Biochemist: The target is ThiS, a sulfur carrier protein from Peptococcaceae, and the binder is an antibody Fv.

Target sequence: MYVSVNGERAEVSAGTPLGVWLQGQGVDFKALVVEYNGRILPEEEWGEVFLREGDRLELLQFVGGG

Starting design: VH: QVQLVQSGAEVKKPGSSVKVSCKASGGTERYSYTSWVRQAPGQGLEWMGWIIEKYDYTNYAQKFQGRVIITADESSNTAYMELNSLKSEDTAVYYCAKNELQTITIGTPSTNEPFDIWGQGTMVTVSS VL: DIVLTQTPLSLPVSLGDQASISCRSSQSLEDSNGNDDLHWYLQKPGQSPKLLIYKASFRASGVPDRFSGSGSGTDFTLKISRVEAEDLGVYFCSQLDDKIGITFGAGTKLELK

Folding the sequences together gives this model.
Amino acid sequence: MYVSVNGERAEVSAGTPLGVWLQGQGVDFKALVVEYNGRILPEEEWGEVFLREGDRLELLQFVGGG
Amino acid sequence: QVQLVQSGAEVKKPGSSVKVSCKASGGTERYSYTSWVRQAPGQGLEWMGWIIEKYDYTNYAQKFQGRVIITADESSNTAYMELNSLKSEDTAVYYCAKNELQTITIGTPSTNEPFDIWGQGTMVTVSS
Amino acid sequence: DIVLTQTPLSLPVSLGDQASISCRSSQSLEDSNGNDDLHWYLQKPGQSPKLLIYKASFRASGVPDRFSGSGSGTDFTLKISRVEAEDLGVYFCSQLDDKIGITFGAGTKLELK
């Protein structure tokens, strides 16, 4: 199945938990912000969300330190 | 080019509250966050919290949890910091700083330079 | 919590000297991609802080190449190869964590002897 990640199509195995998928991508969790279908998902919710066809993810990183 | 303009200096009594504004102008990045950082006279920088304005998503430093409220008004591109139960040790210059949330490229570490924009600072003096 | 310890707190110099400022973190700042989320700021007298170095070693736009950042994990250094009058002020290291927020070091004042 396919989801949108930062506006680009990504192939994902059906029923993959978001937290598992993120770990497989090598993303830095310390500064990560995940927007799932228009809302921020806190880290504690990542294991409870299962990716579905047509889901939209925006993966963002805090940068700078001010 | 984004610019941040803060509200003017304030003199407050102990036990009162202050609300400082921080207006962004000259264009606003789609993904950004605003931090509030204070500096007591002759002292270092102390982070108070941030807001991701688009999502009204806040995080507060533990020292200020329960006393600080950070909000934003999307229609005016303005962030606010309210500090309650003021004490003399809250006398400081209060800065807002806007930084970027950068899109992550999966599998490629980002080294893109973030923007880093600070307001001019707002002096808040707490004295009886 | 993450603690950033800067040394020295005051660094008297003559113009043209080399200067070196240390920042040590109580926890590793290395991310899963091998980047270090450690940043350096300069605050000149009467001004807001300005970003100098991001991610331990990358100079911000307009920062002269006499500034360099190095280090990884828990130990970081900012060096100035030849101090100029415009470099005087207070240097802060900072880190950002999505849960803890932002931490600043106590600052290092670079000043003339």

Where is the site?

Structural biologist: It covers the strand from Glu58 to Val63, the Gly64–Gly66 tail, and neighbouring residues such as Asn6, Lys30 and Glu43. All structures and binding effects here are computed, not measured. Numbering runs sequentially along each chain. Binder residues are marked VH or VL, and unmarked ones are the target's.

Biochemist: What does VH T103F do in CDR-H3?

Structural biologist: Computed binding is about unchanged. VH Thr103 packs against Asn6, and the larger phenylalanine also reaches Leu60, but that extra nonpolar contact brings no clear gain.

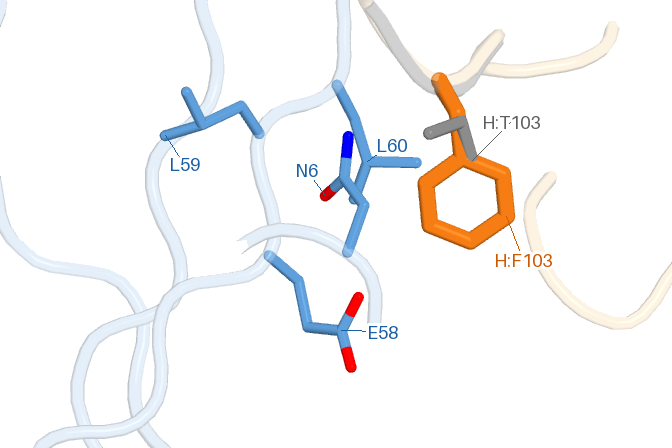
VH T103F near Asn6 and Leu60, with the old side chain gray, the new one orange and target residues blue. In every panel, a dashed line is a polar contact in that particular model; some don't hold up in repeat predictions, and the text doesn't count them.

Biochemist: And VH L101W, in the same loop?

Structural biologist: It scores far below the starting design. VH Leu101 lies against Leu60 and Phe62, whereas the tryptophan variant has no reliable pose. The indole may be too bulky for that space.

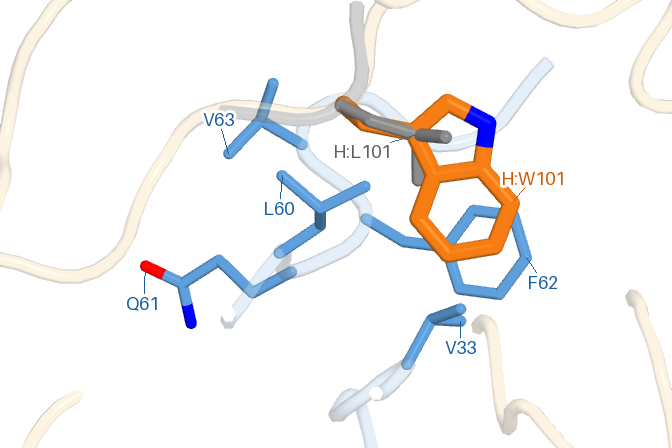
VH L101W beside Leu60 and Phe62.

Biochemist: What about VL K99Y in CDR-L3?

Structural biologist: It scores about the same. The lysine's salt bridge to Glu43 goes, and tyrosine only grazes Glu43 and Glu44. New VL contacts with Lys30 may compensate, or the bridge may contribute little.

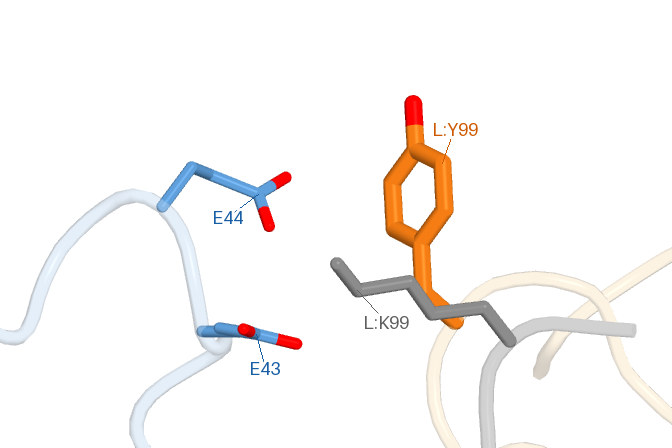
VL K99Y near Glu43 and Glu44.

Biochemist: How does VH I52D fare in CDR-H2?

Structural biologist: It is predicted to bind far more weakly. VH Ile52 rests on Val33 and Phe62, and with aspartate no dependable pose emerges. Burying a charge against those nonpolar side chains is probably costly.

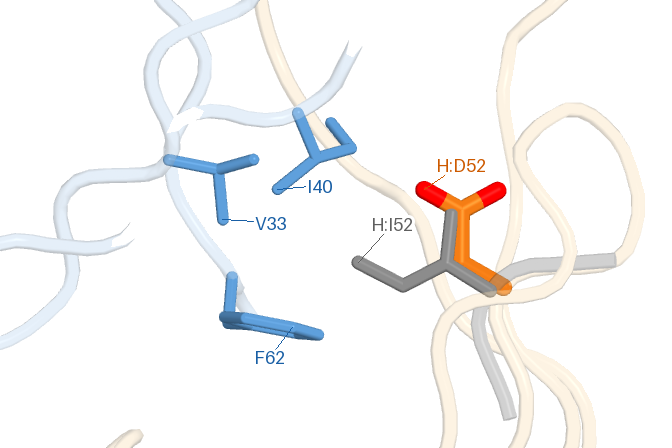
VH I52D with Val33, Ile40 and Phe62.

Biochemist: Suppose VH L101V comes with L29F and D37P in CDR-L1.

Structural biologist: Computed binding goes down. The valine still touches Leu60 and Phe62, VL Phe29 meets Lys30, and the proline removes an acid near Asp28. However, VH Tyr33 loses its hydrogen bond to the Val63 backbone, and VH Ile52 leaves Val33. No single mutation can be blamed.

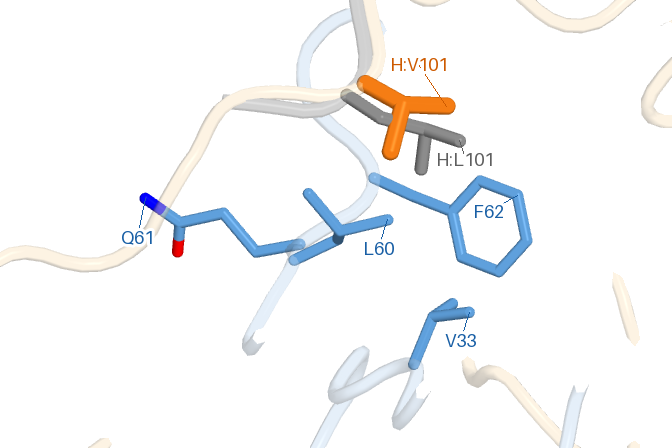
VH L101V near Leu60 and Phe62.

Biochemist: What about VH N99S and I104T with VL D31N?

Structural biologist: That variant scores far below the starting design and has no trustworthy pose. Originally, VH Asn99 skims the tail, VL Asp31 sits against Asp28, and VH Ile104 packs along Leu59, Leu60 and Gln61. Polar threonine may suit that stretch poorly, though its effect isn't isolated.

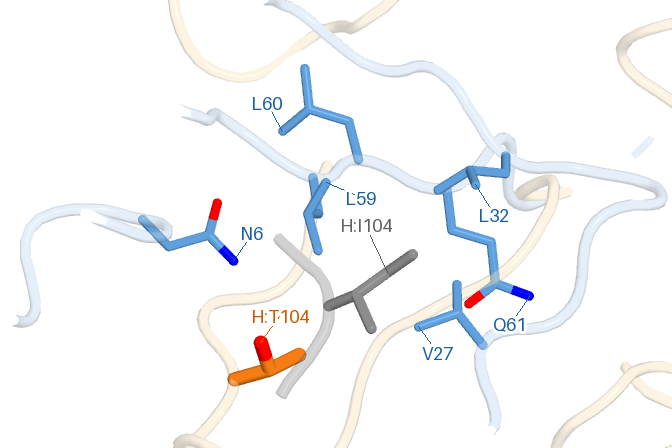
VH I104T near Leu59, Leu60 and Gln61, with the variant laid onto the earlier design's pose.

Biochemist: And VL L29F alone?

Structural biologist: Predicted binding holds steady. Leucine only brushes Lys30, and the ring packs against it without evident benefit. The earlier loss with this mutation therefore probably involves its companions.

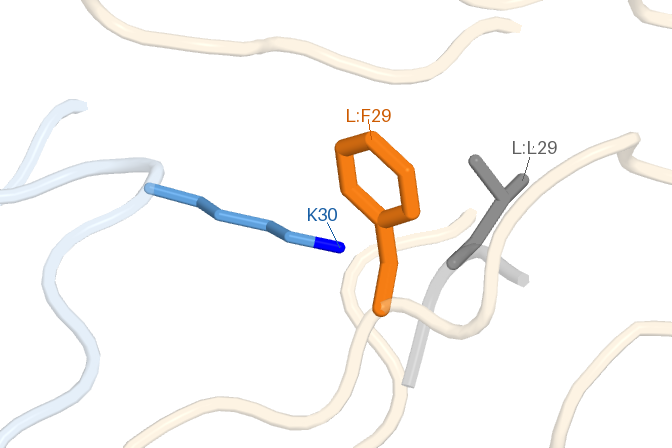
VL L29F beside Lys30.

Biochemist: What happens with VH S35K, L101I and G107L?

Structural biologist: The variant is predicted to bind more weakly. VH Lys35, in CDR-H1, keeps the serine's hydrogen bond to Gly66, VH Ile101 adds Gln61 to its contacts, and VH Leu107, like the glycine, makes no lasting contact. Meanwhile, VH Tyr33 loses its bond to Val63 and VL Asp98 slips off Phe62, so the surrounding fit may suffer.

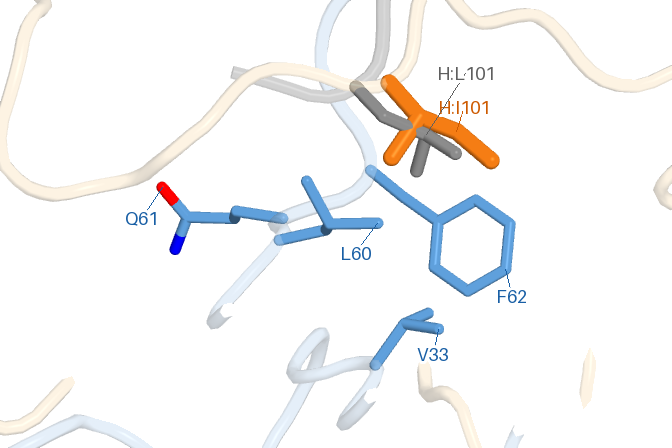
VH L101I with Leu60, Gln61 and Phe62.

Biochemist: How about VH Y31W in CDR-H1?

Structural biologist: It scores level with the starting design. Tryptophan keeps the tyrosine's contact with Leu60 and extends to Glu58. Either aromatic ring seems adequate.

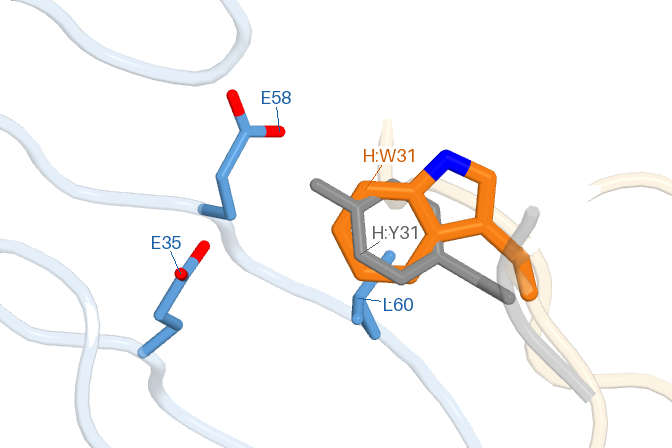
VH Y31W near Glu58 and Leu60.

Biochemist: And VH Q102E in CDR-H3?

Structural biologist: Computed binding hardly moves. Packing against Val63 is lost, but the hydrogen bond to Gln61 stays. That bond joins the backbones, which probably explains why the side chain can change.

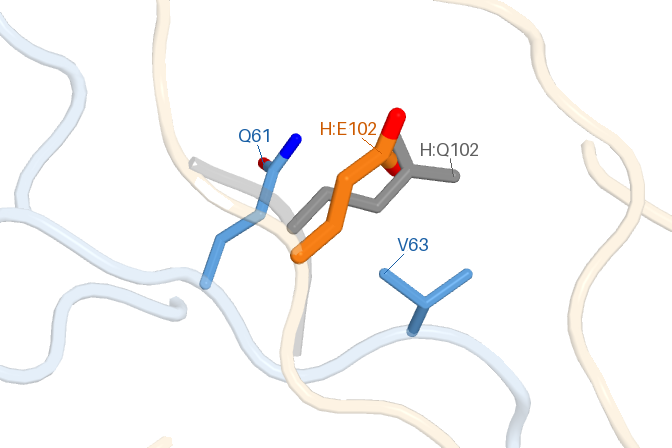
VH Q102E beside Gln61 and Val63.

Biochemist: What if VH L101T joins VL D98Y and I102V?

Structural biologist: Predicted binding drops sharply, leaving no credible pose. VH Leu101 and VL Asp98 both normally touch Phe62, while VL Ile102 lies against Gly65 and Gly66. Added polarity, added bulk or reduced tail packing could each be responsible.

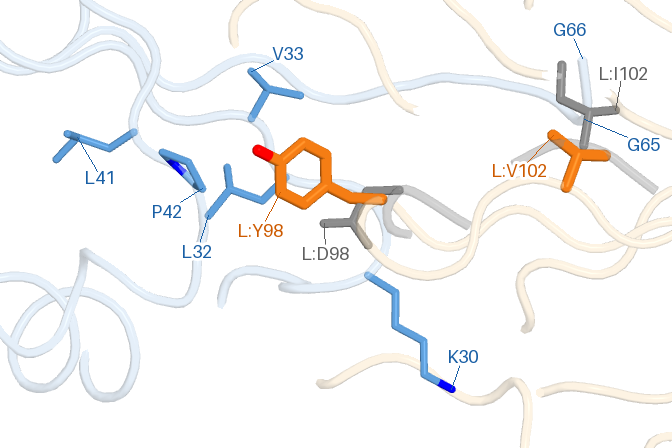
VL D98Y and I102V with Lys30, Gly65 and Gly66.

Biochemist: What does VL D98A do in CDR-L3?

Structural biologist: It is predicted to bind more tightly and becomes the working design. Alanine keeps the backbone hydrogen bond to Lys30 and the packing on Ala31 and Phe62, while removing a negative charge near Glu43. VL Asp31 also trades its contact with Asp28 for Phe29. Relief of charge repulsion is a plausible reason for the gain.

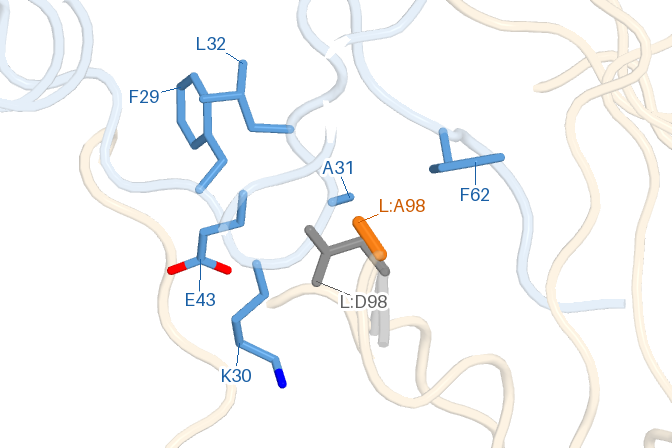
VL D98A among Lys30, Ala31, Glu43 and Phe62.

Biochemist: With that carried forward, what about VH I52M?

Structural biologist: It scores on a par with the working design. Isoleucine here touches Phe62, and flexible methionine also reaches Val33 and Ile40. That may be offset by VH Glu100 losing its backbone bond to Val63 and by VL acids approaching Asp28 again.

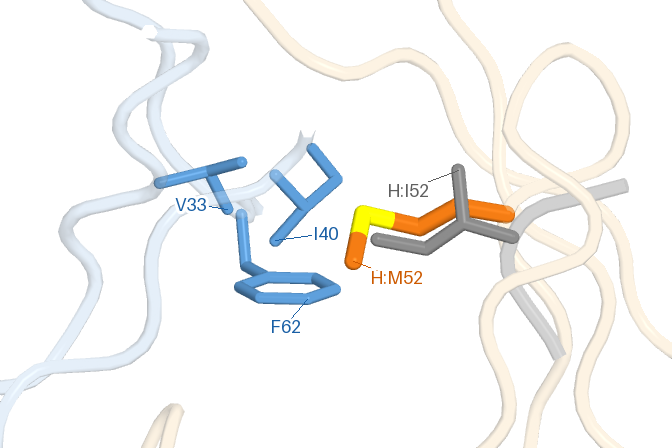
VH I52M with Val33, Ile40 and Phe62.

Biochemist: And VH Q102K with VL L96R and A98G?

Structural biologist: Computed binding goes down. VH Lys102 preserves the glutamine's contacts. VL Arg96, in CDR-L3, hydrogen-bonds to the Phe62 and Gly64 backbones but gives up the leucine's contact with Ala31, and VL Gly98 lacks the methyl that meets Ala31 and Phe62. Thinner nonpolar packing may be the cost.

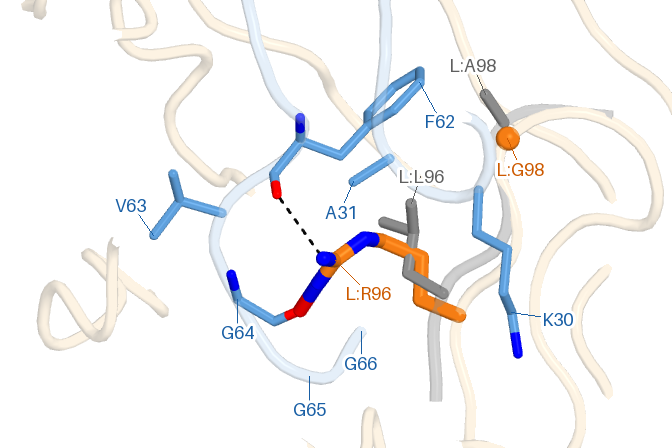
VL L96R and A98G near Ala31, Phe62 and Gly64.

Biochemist: How do VH T103R and I104V fare with VL A60Y?

Structural biologist: The variant scores above the working design and replaces it, carrying all three mutations forward. VH Arg103 keeps the threonine's packing on Asn6, hydrogen-bonds to that residue's backbone and forms a salt bridge with Glu58. VH Val104 retains the isoleucine's backbone bonds to Asn6 and Leu59, and its packing now includes Val27. VL position 60, in CDR-L2, makes no stable contact before or after. The salt bridge is an appealing explanation, but the credit can't be divided.

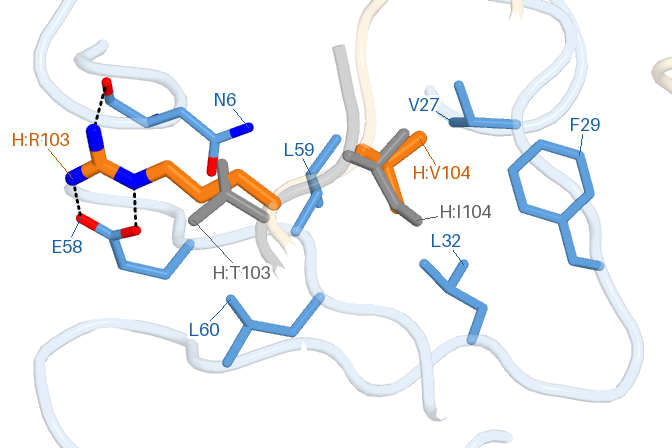
VH T103R and I104V with Asn6, Val27, Glu58 and Leu59.

Biochemist: What does VL L96R do by itself?

Structural biologist: It is predicted to bind more weakly than the new working design. Arginine hydrogen-bonds to the backbone from Phe62 to Gly64, yet loses Ala31, and VH Tyr33 loses its bond to Gly64. The new bonds probably don't repay burying a charge where leucine fits.

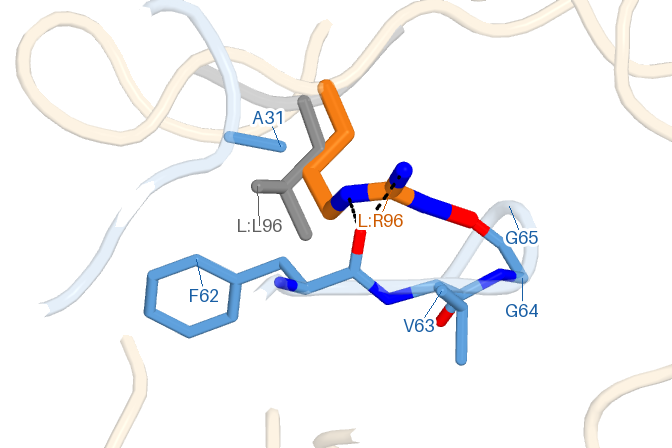
VL L96R near Ala31, Phe62, Val63 and Gly64.

Biochemist: And VL L96R with VL K99I and VH Y31H?

Structural biologist: This scores below the working design. VH His31 keeps the contact with Leu60, and VL Ile99 barely reaches Glu43, as is now true of the lysine. VL Arg96 again leaves Ala31 and, given its result alone, is the likeliest cause.

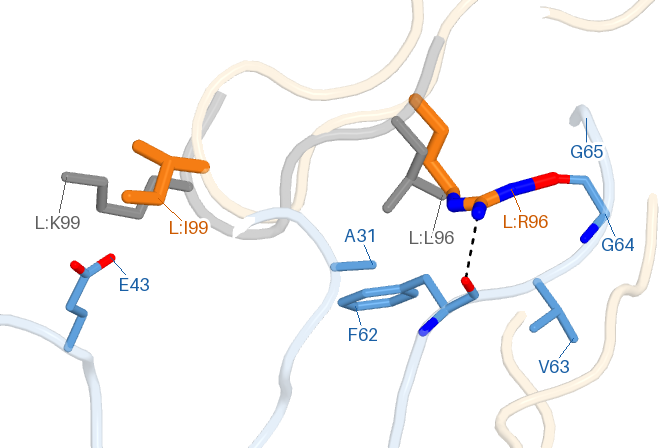
VL L96R and K99I with Ala31, Glu43 and Phe62.

Biochemist: What about VH Y33L, W50I and Y57R, across CDR-H1 and CDR-H2?

Structural biologist: Computed binding goes down steeply. VH Leu33 and VH Ile50 still touch Phe62, but the tyrosine's bond to Gly64 disappears and VH Ile52 loses Phe62. VH Arg57 gives up the packing on Ile40. Removing these aromatic rings together probably loosens the enclosure around Phe62, though their separate shares are unknown.

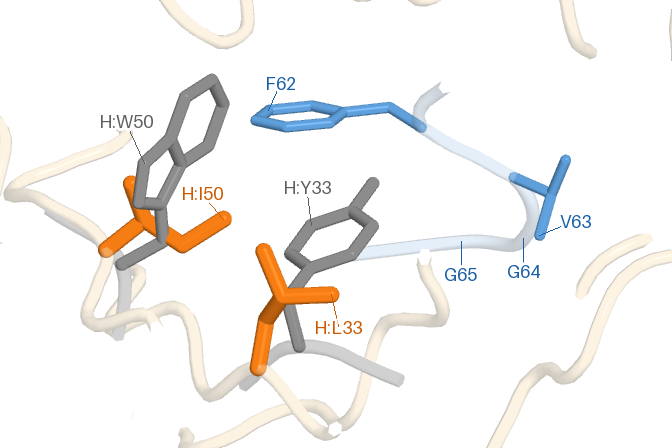
VH Y33L and W50I near Phe62 and Gly64.

Biochemist: Which design comes out best overall?

Structural biologist: The one with VH T103R and I104V plus VL A60Y and D98A. It is predicted to bind far more tightly than the start, with moderate confidence in the modelled interface.

Final design: VH: QVQLVQSGAEVKKPGSSVKVSCKASGGTERYSYTSWVRQAPGQGLEWMGWIIEKYDYTNYAQKFQGRVIITADESSNTAYMELNSLKSEDTAVYYCAKNELQRVTIGTPSTNEPFDIWGQGTMVTVSS VL: DIVLTQTPLSLPVSLGDQASISCRSSQSLEDSNGNDDLHWYLQKPGQSPKLLIYKASFRYSGVPDRFSGSGSGTDFTLKISRVEAEDLGVYFCSQLDAKIGITFGAGTKLELK

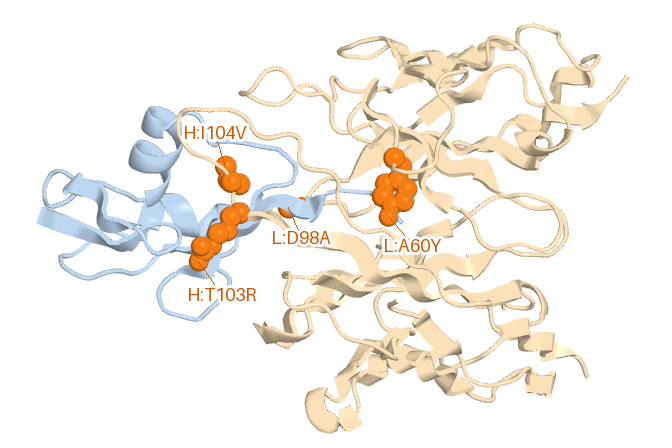
The whole final complex, with the target pale blue, the binder pale orange and side chains that differ from the start as orange spheres.

Biochemist: So what does this target want from a binder?

Structural biologist: The predictions favor a largely nonpolar enclosure for Phe62: aromatic VH Tyr33 and VH Trp50, leucine at VH 101 and VL 96, isoleucine or methionine at VH 52, and small, uncharged alanine at VL 98. They favor backbone pairing between CDR-H3 and the Leu59–Val63 strand, with a branched nonpolar side chain at VH 104 and, tentatively, arginine at VH 103 facing Glu58. The glycine tail is held by hydrogen bonds from VH Ser35 and VL Tyr41 and by packing from VL Ile102.

VH 31, VH 102, VL 29 and VL 99 tolerate some change without predicted gain. The things to avoid are aspartate at VH 52, arginine at VL 96, tryptophan at VH 101, an acid at VL 98 near Glu43, and stripping the aromatic rings from around Phe62 and Ile40.